# Mutating a minibinder against an NYN domain-containing protein

The target was an NYN domain-containing protein from the Parcubacteria group.

Target sequence: MAVTSYHRLKELGAHKLLQFDYAGFTNFLLAERTAAFRRYYIGAIREEEGNLKSKELMAAQRRLTGHLQNDGWEVMFGHMLKNRGVYQEKGVDVQIAVDLVVGAYENQFDAAIIISSDTDLIPAIAKVRSKGKTVEYVGFSKRPSYGLIAHADERRLLTRADIAKFLPAEK

Starting binder: EKVIVFIGQHQKDAIEMAEIMKNTSEENYLLVSLIGALSGEEFVEFYKKNKDKYSADEIIDMFLDEILD

Predicted structure:
């Protein structure tokens, strides 16, 4: 019955259970271009001994990353460190910057579409652009990162109409 | 022309975004991940203000009305 239940969910449009269509969204951003890589960077959540909440948070993150991997994304983790009783993610920002700069210098891509509001990426963006690569910033239309707008070659500020294209058609 | 597409969750919000994710219907996980990448700090604050009155899924809809034209 469990196998039958999975197949029934698939018959009912299991792919529609994921409300937001990331593949369609990235194809919209790519237009006629070819994706060299699709990478999702996220701070890893680690189980803390004796903390049931941390196990539940890790499980939720694993479900998210599973969906991303099924949608064709490479998931890249940072490392969470416990500092004075608080988990503090390390390394993911550095990994993004390293991947961008190394990728540009090794000609792994001609353009980078950056879906992030993190202005700490600006030095990496500058290096990518210095190698003749185009950087495109994606943000929300009402309150985008003006620092990233100022340092990218192009921007795409997402409107409700843009987002609605990749949600179930109930609106 | 070859393009790399990067999405990055803001590292300072990682634990709080995971907590919100846990309270969210799984069908919305990808949408919440996009919100976290583009407006994570602002969304975390918005969630905290509204979590006692609205569900996580309702808060997602309310936030999108705030951030999209």
């Amino acid at each position: 019955m469990a196998v039958t239940s999975y197949h029934r969910l698939k018959e009912l449009g299991a792919h529609k259970l994921l409300q937001f269509d990331y593949a369609g969204f990235t194809n919209f951003l790519l237009a006629e271009r070819t994706a060299a890589f699709r990478r999702y960077y996220i701070g890893a959540i680690r189980e803390e001994e004796g903390n049931l909440k941390s196990k539940e948070l890790m499980a939720a993150q694993r479900r998210l990353t599973g969906h991303l991997q099924n949608d064709g994304w490479e998931v890249m983790f940072g490392h969470m460190l416990k500092n004075r009783g608080v988990y503090q993610e390390k390394g993911v920002d550095v990994q993004i910057a390293v991947d961008l700069v190394v990728g540009a210098y090794e000609n792994q891509f001609d353009a980078a579409i950056i879906i992030s509001s993190d202005t700490d990426l600006i030095p990496a963006i500058a290096k990518v652009r210095s190698k003749g690569k185009t950087v495109e910033y994606v943000g929300f239309s009402k309150r985008p990162s003006y620092g990233l707008i100022a340092h990218a070659d192009e921007r795409r500020l997402l409107t409700r109409a843009d987002i609605a294209k990749f949600l179930p058609a109930e609106k | 022309e070859k393009v790399i597409v990067f999405i990055g969750q803001h590292q300072k919000d990682a634990i709080e975004m995971a907590e919100i994710m846990k309270n969210t219907s799984e069908e919305n996980y990808l949408l919440v991940s996009l919100i976290g990448a583009l407006s994570g700090e602002e969304f975390v604050e918005f969630y905290k203000k509204n979590k006692d009155k609205y569900s996580a899924d309702e808060i997602i809809d309310m936030f999108l009305d705030e951030i999209l034209d």

Every structure and binding outcome here is a computer prediction, not a measurement.

## Phe6→Tyr, Leu34→Ile, Leu38→Pro

Once these three mutations were introduced, the design became a weaker predicted binder. On the binder's strand, Tyr6 traded target Leu100 for Ile114, Ser116 and Leu121. In its second helix, Ile34 lost a backbone hydrogen bond to target Tyr22, and Pro38 left Ser116 and Gly139. Proline may have strained that helix. The starting sequence remained the working design.

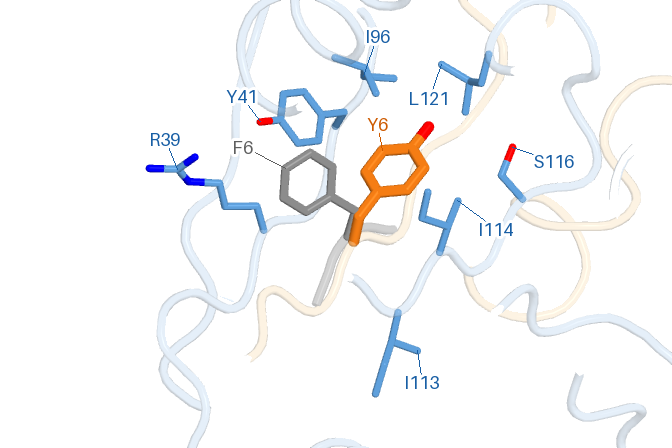
Binder Phe6→Tyr near target Tyr41, Ile96 and Leu121, with the old side chain gray, the new one orange and target residues blue. Each close-up shows one of several predicted models, with close polar atoms joined by dashes; the text goes by what most predictions agree on, which may be fewer bonds.

## Val3→Ile, Ala18→Asp, Leu31→Val

For this variant, predicted binding strength shrank sharply. Ile3 kept the strand's side-chain contacts, but Asp18, in the first helix, shifted from target Leu57 to Ile45, and the shorter Val31 no longer reached target Phe20. Placing a charge against a greasy surface and losing aromatic packing were both plausible costs.

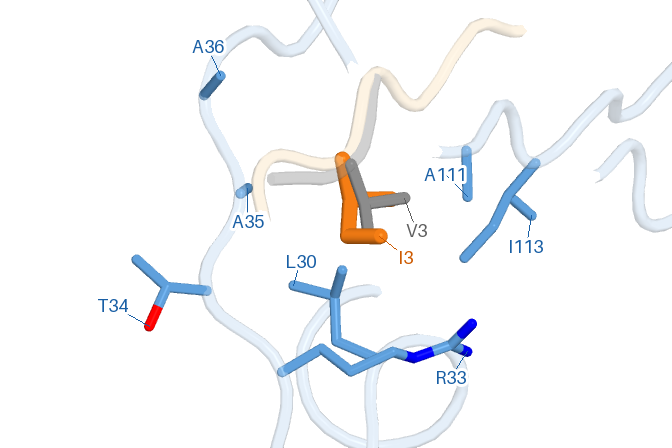
Binder Val3→Ile beside target Leu30, Arg33 and Ile113.

## Leu34→Ile, Leu38→Phe, Glu42→Ala

Swapped into the working design, these changes severely impaired predicted binding. Phe38 reached target Val138 and Leu158, but it and Ile34 lost their backbone hydrogen bonds to Ser117 and Tyr22, respectively. Ala42, in the third helix, gave up a salt bridge to target Arg143. Extra packing apparently could not replace the polar interactions.

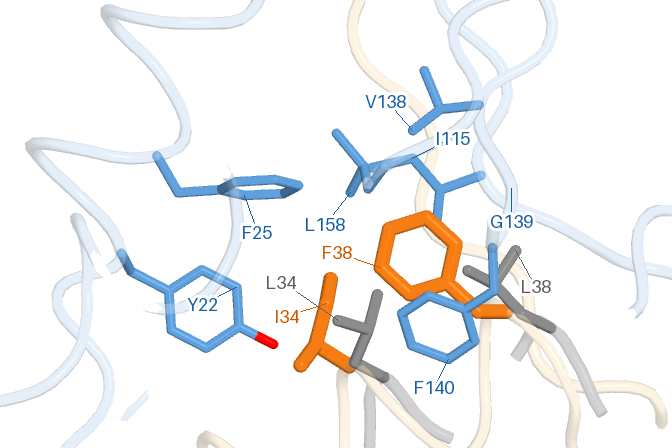
Binder Leu38→Phe and Leu34→Ile among target Tyr22, Ile115 and Phe140.

## Gln11→Lys, Glu27→Pro, Asn28→Gln, Ile67→Asp

With these mutations in place, the candidate became a much weaker predicted binder. Lys11 left target Val92, and binder positions 27 and 28 stopped hydrogen bonding to target Gln19. In the fourth helix, Asp67 abandoned target Phe140, Lys142 and Arg143, suggesting that a small carboxylate was a poor substitute for hydrophobic isoleucine.

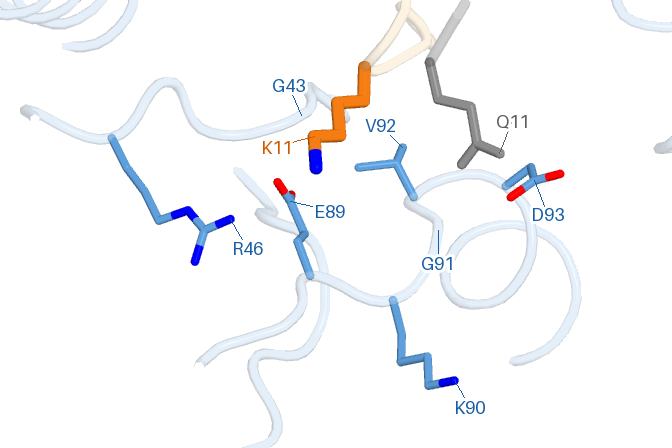
Binder Gln11→Lys near target Glu89, Val92 and Asp93.

## Ile4→Tyr, Phe6→Met, Tyr29→Ile, Leu34→Phe

For this candidate, computed binding strength grew, and all four mutations entered the working design. Tyr4 kept the strand's backbone pairing while adding hydrogen bonds to target Arg39 and Tyr41 and packing against Asp99 and Leu100. Phe34 retained target Phe20, Tyr22 and Phe25 and extended to Phe140, Leu158 and Ile163.

Binder Met6 exchanged target Leu100 for Ile114, while Ile29 exchanged target Ala60 for His67. The new rings probably filled available space, although no single mutation could be credited.

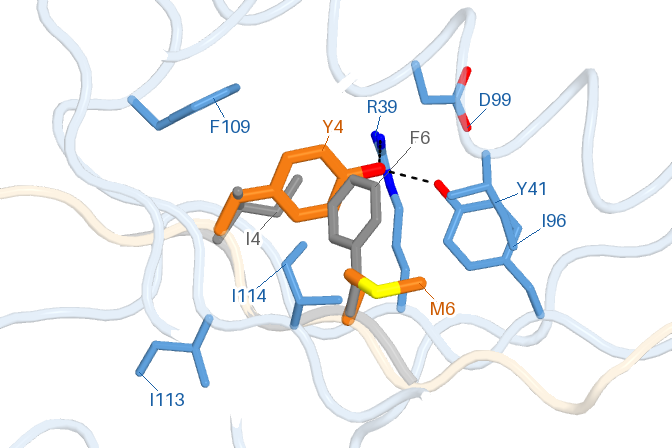
Binder Ile4→Tyr and Phe6→Met among target Arg39, Tyr41, Ile96 and Phe109.

## Ile7→Gly, Glu16→Lys, Ser33→Val, Ile67→Tyr

Added to the new working design, this set greatly weakened modelled binding. Gly7 preserved backbone pairing but had no side chain to fill the space among target Tyr22, Tyr40, Trp73 and Ile115, a likely penalty. Val33 added bulk nearby and lost serine's hydrogen bond to target Tyr22. Binder Lys16 made no lasting contact, and Tyr67 kept isoleucine's partners.

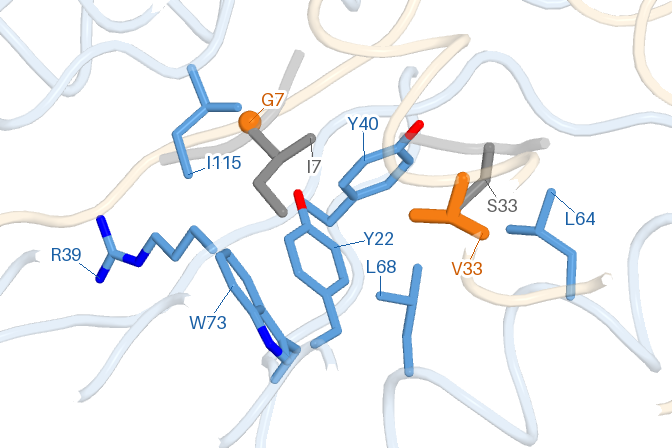
Binder Ile7→Gly and Ser33→Val near target Tyr22, Tyr40 and Trp73.

## Glu1→Ala, Met6→Glu, Ala18→Phe

Once these changes were made, the binder was predicted to hold less tightly. Glu6 lost target Ile114 and put a charge beside hydrophobic Ile96, where shedding water would be costly. That may have outweighed Phe18's broader contact with target Ile45, Ala60, Gln61 and Leu64. Ala1 kept the backbone bond to target Thr34.

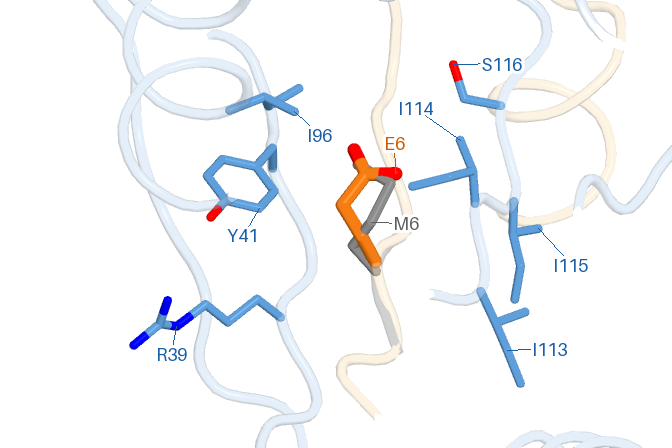
Binder Met6→Glu beside target Tyr41, Ile96 and Ile114.

## Glu1→Arg, Tyr4→Gly, Glu42→Asp, Leu68→Phe

For this variant, expected binding strength fell. Gly4 retained only backbone bonds, vacating the site around target Phe37 and Phe109, and the shorter Asp42 lost the salt bridge to target Arg143. Either loss could have mattered. Near the binder's ends, Arg1 still bonded to target Thr34, and Phe68 kept leucine's partners.

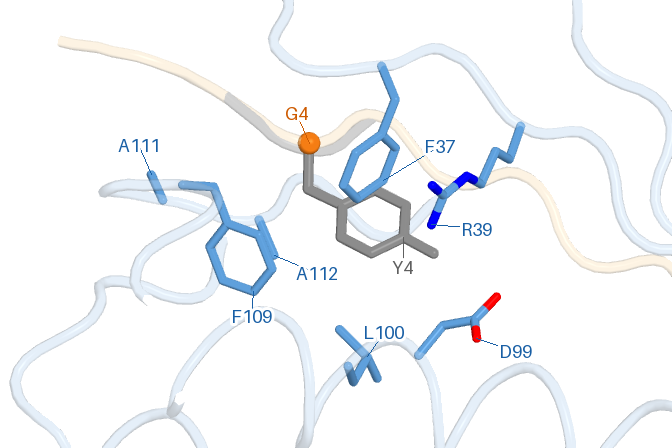
Binder Tyr4→Gly near target Phe37, Arg39 and Phe109.

## Tyr4→Ser, Gln11→Asn, Leu31→Phe, Ile35→Gly

In the working design, these substitutions badly impaired predicted binding. Ser4 still touched target Phe37 and Phe109 but lacked tyrosine's hydrogen bonds to Arg39 and Tyr41, presumably for want of reach. Asn11 lost target Val92, and Phe31 traded target Phe20 and Leu167 for Ile163. Gly35 may also have loosened the binder's second helix.

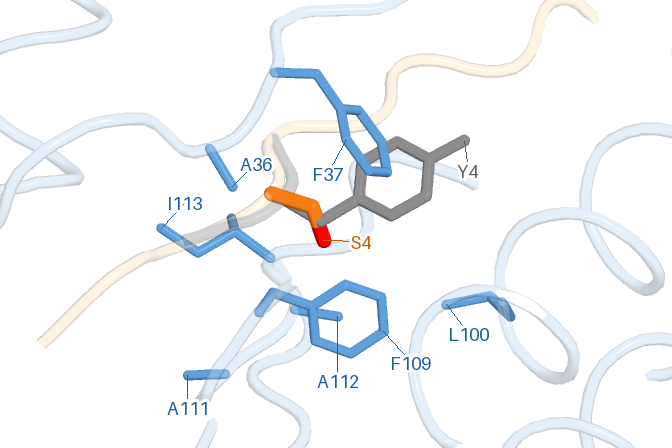
Binder Tyr4→Ser beside target Phe37, Leu100 and Phe109.

## Leu30→Met, Glu66→Arg, Leu68→Arg

With this trio introduced, the design became a weaker predicted binder. In its tail, Arg68 surrendered leucine's packing against target Phe140, Thr159, Arg160 and Ile163, while Arg66 sat near target Lys142. This already positive region seemed ill suited to more positive charge. Binder Met30 exchanged target Gln19 for Asp71.

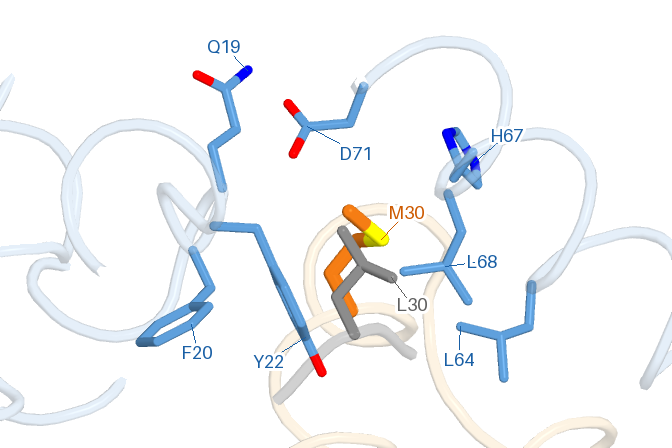
Binder Leu30→Met among target Tyr22, His67 and Asp71.

## Tyr4→Ile, Glu16→Ser, Asp61→Glu, Leu64→Met

For this candidate, modelled binding strength declined. Returning binder position 4 to isoleucine removed the hydrogen bonds to target Arg39 and Tyr41. A new salt bridge from Glu61 to target Arg160 and contact between Met64 and target Ile163 apparently did not compensate. Binder Ser16 stayed out of the interface.

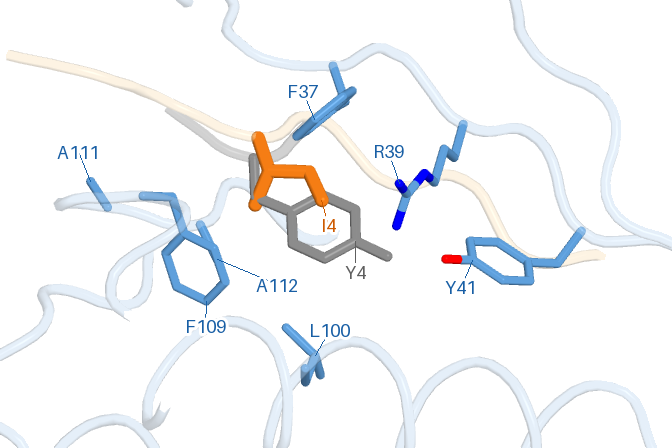
Binder Tyr4→Ile near target Phe37, Arg39 and Tyr41.

## Val3→Ala, Ser25→Thr, Leu64→Ala, Leu68→Phe

Swapped into the working design, these mutations sharply reduced predicted binding. Ala3 lost target Leu30, Arg33 and Ile113, probably leaving a gap beside the strand. Binder Thr25 and Ala64 gave up only glancing contacts, and Phe68 exchanged target Thr159 for Leu158.

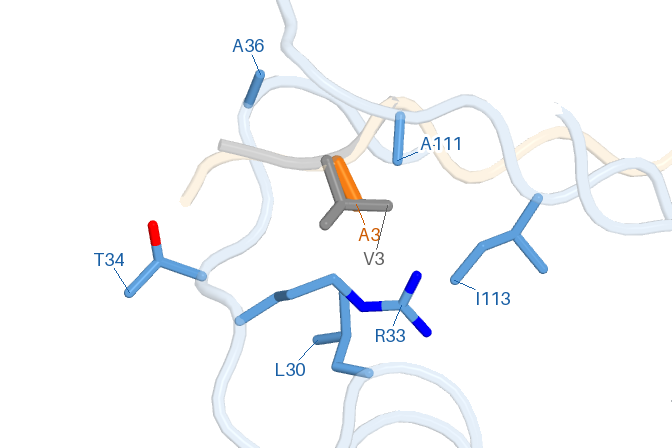
Binder Val3→Ala beside target Leu30, Ala111 and Ile113.

## Glu1→Gln, Tyr4→Val, Gln11→Ser, Ile67→Val

Once these four were introduced, predicted binding became neither appreciably tighter nor weaker, and they were not kept. Val4 lost tyrosine's side-chain hydrogen bonds, but Ser11 formed new ones to target Glu89 and Asp93. Gln1 picked up target Arg33, and Val67 traded contact with target Arg143 for a backbone bond to Ser141. Gains and losses may have cancelled.

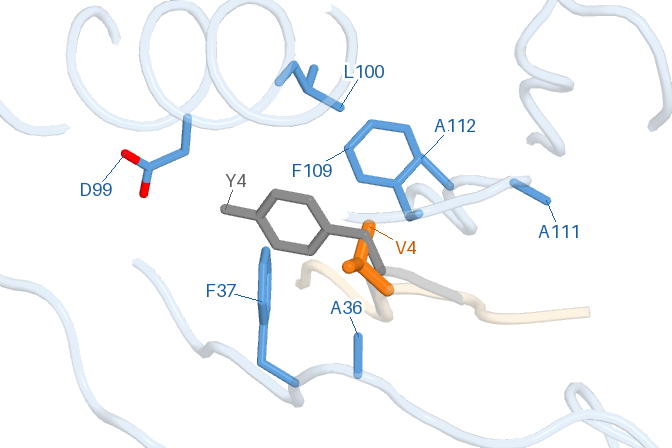
Binder Tyr4→Val near target Phe37, Phe109 and Ala112.

## Val5→Arg, Glu19→Gln, Leu31→Met, Glu42→Met

For this variant, computed binding strength dropped steeply. On the strand, Arg5 lost target Thr26 and Trp73 and approached Arg38, likely causing repulsion. The neutral Gln19 and Met42 could not maintain salt bridges to target Lys53 and Arg143. Met31 held target Phe20 but lost Leu167.

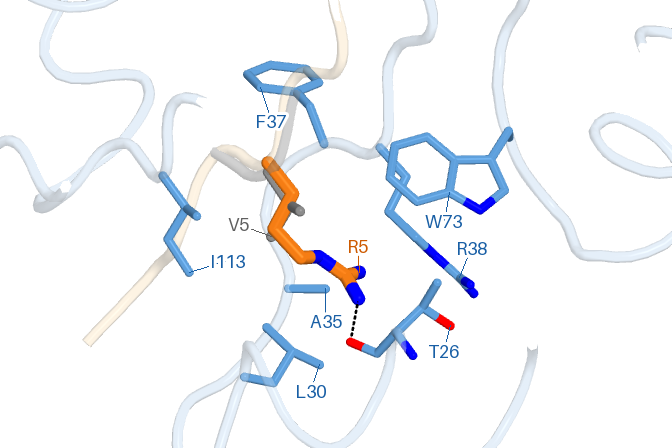
Binder Val5→Arg among target Leu30, Arg38 and Trp73.

## Met6→Lys, Met21→Ala, Leu64→Tyr, Ile67→Val

Placed in the working design, this group greatly impaired expected binding. Lys6 hydrogen bonded to target Ser116 but left Tyr41 and Ile114; as with glutamate earlier, charge seemed unwelcome in this largely hydrophobic site. Ala21 lost target Arg63 and Leu64, while binder Tyr64 and Val67 gained backbone bonds.

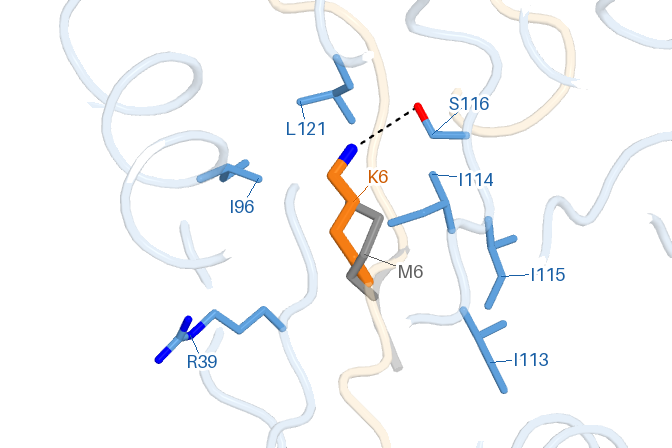
Binder Met6→Lys beside target Ile96, Ser116 and Leu121.

## His10→Glu, Phe34→Ala, Leu64→Phe

With these mutations, the candidate became a far weaker predicted binder. Ala34 could not reach target Phe25, Phe140, Leu158 or Ile163, and Glu10, in the loop after the strand, faced the like-charged target Asp118. A cavity and repulsion plausibly outweighed Phe64's new contacts with target Ile163 and Leu167.

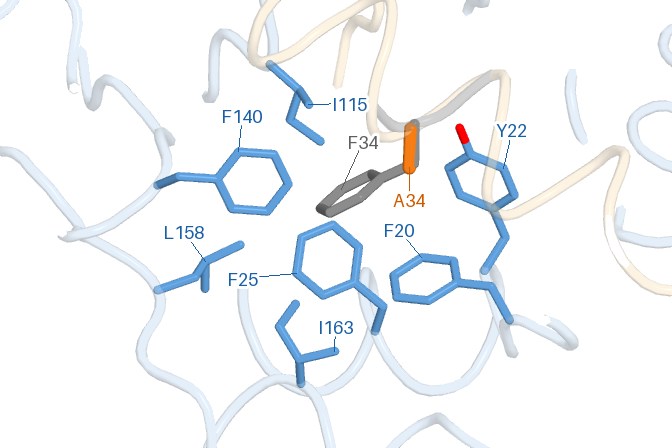
Binder Phe34→Ala among target Phe20, Phe25 and Phe140.

## Lys2→Arg, Met6→Tyr, Thr24→Tyr, Leu68→Ile

For this combination, predicted binding strength shrank greatly. Tyr6 added target Ser116 and Leu121, but binder Gly8 lost its backbone bond to target Ile115, hinting at crowding. Arg2 gained a salt bridge to target Asp110 while approaching positive Lys133. Tyr24 lost a backbone bond to target Arg63, and Ile68 left target Thr159.

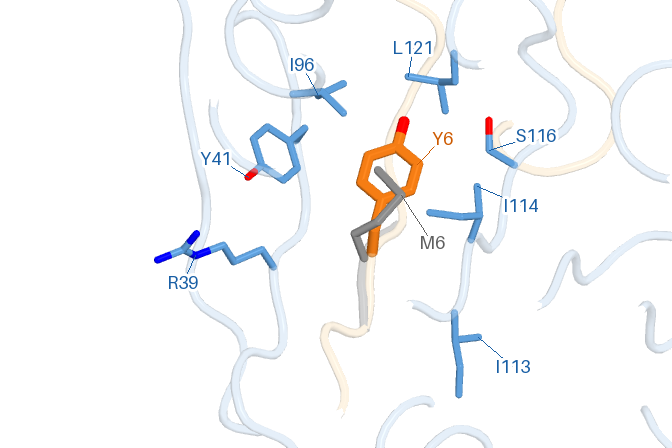
Binder Met6→Tyr near target Tyr41, Ser116 and Leu121.

## Tyr4→Phe, Ala18→Arg, Ser25→Glu, Phe34→Trp

Swapped into the working design, these changes severely weakened modelled binding. Phe4 kept the ring's packing but, lacking a hydroxyl, lost the hydrogen bonds to target Arg39 and Tyr41. Trp34 lost target Phe20, Tyr22 and Phe25, perhaps being too large for the pocket. Binder Arg18 and Glu25 found no stable partners.

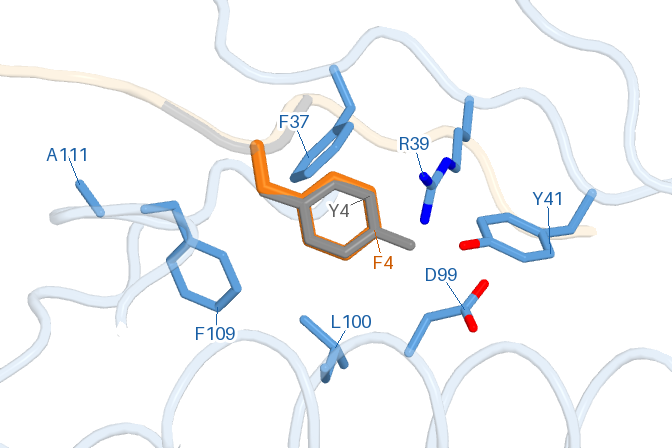
Binder Tyr4→Phe beside target Arg39, Tyr41 and Asp99.

## Glu1→Gln, Ala14→Thr, Ser33→Gly

Once these mutations were introduced, the design became a tighter predicted binder, and all three were kept. Gln1 removed a negative charge beside target Asp110 and gained contact with Arg33. In the first helix, Thr14 settled against target Gly43 and Ile45, which alanine had only grazed.

Gly33 gave up target Tyr22 and Leu64 for a backbone hydrogen bond to Tyr40, which binder Gln9 also engaged. A closer fit may have resulted, though the individual contributions were not separated.

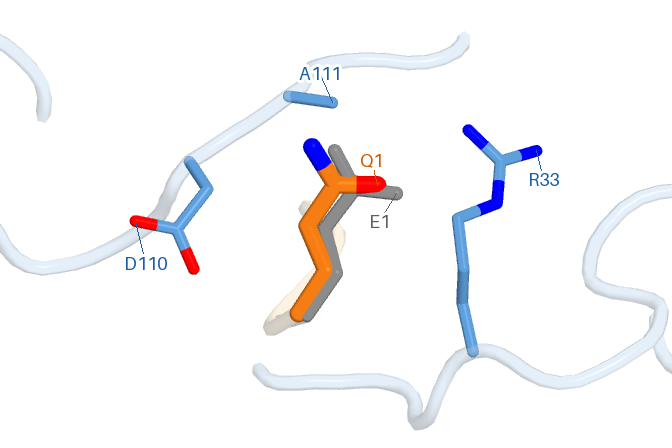
Binder Glu1→Gln near target Arg33, Asp110 and Ala111.

## What this target wants from a binder

That last candidate was the best overall, predicted to bind far better than the start. It carried Glu1→Gln, Ile4→Tyr, Phe6→Met, Ala14→Thr, Tyr29→Ile, Ser33→Gly and Leu34→Phe.

Final binder: QKVYVMIGQHQKDTIEMAEIMKNTSEENILLVGFIGALSGEEFVEFYKKNKDKYSADEIIDMFLDEILD

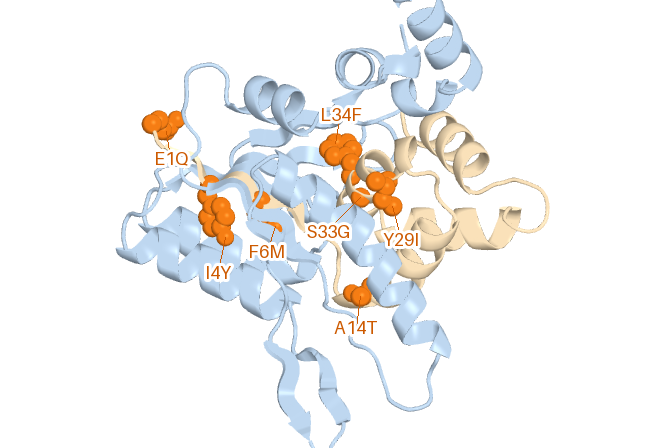
The final complex, with the target pale blue, the binder pale orange and side chains that differ from the start as orange spheres.

Because mutations came in groups, preferences at single positions remain inferences. The predictions favored a binder strand paired on both edges, with target residues 34–41 and 110–115. Its preferred side chains were valine at 3 and 5, methionine at 6 and isoleucine at 7. Tyrosine at 4 offered both packing and hydrogen bonds, though valine was tolerated in one combination.

In the binder's helices, they favored threonine at 14, leucine at 30, 31 and 38, glycine at 33, and phenylalanine at 34, spanning target Phe20 and Phe140. Hydrophobic Ile67 and Leu68 held the binder's tail against that same Phe140, while its glutamates at 19 and 42 met target Lys53 and Arg143.

The predictions disfavored charge at binder positions 5, 6, 18, 67 and 68, tiny residues at 3, 4, 7 and 34, tyrosine at 6, tryptophan at 34, and like charges facing target Arg38, Asp118 or Lys142.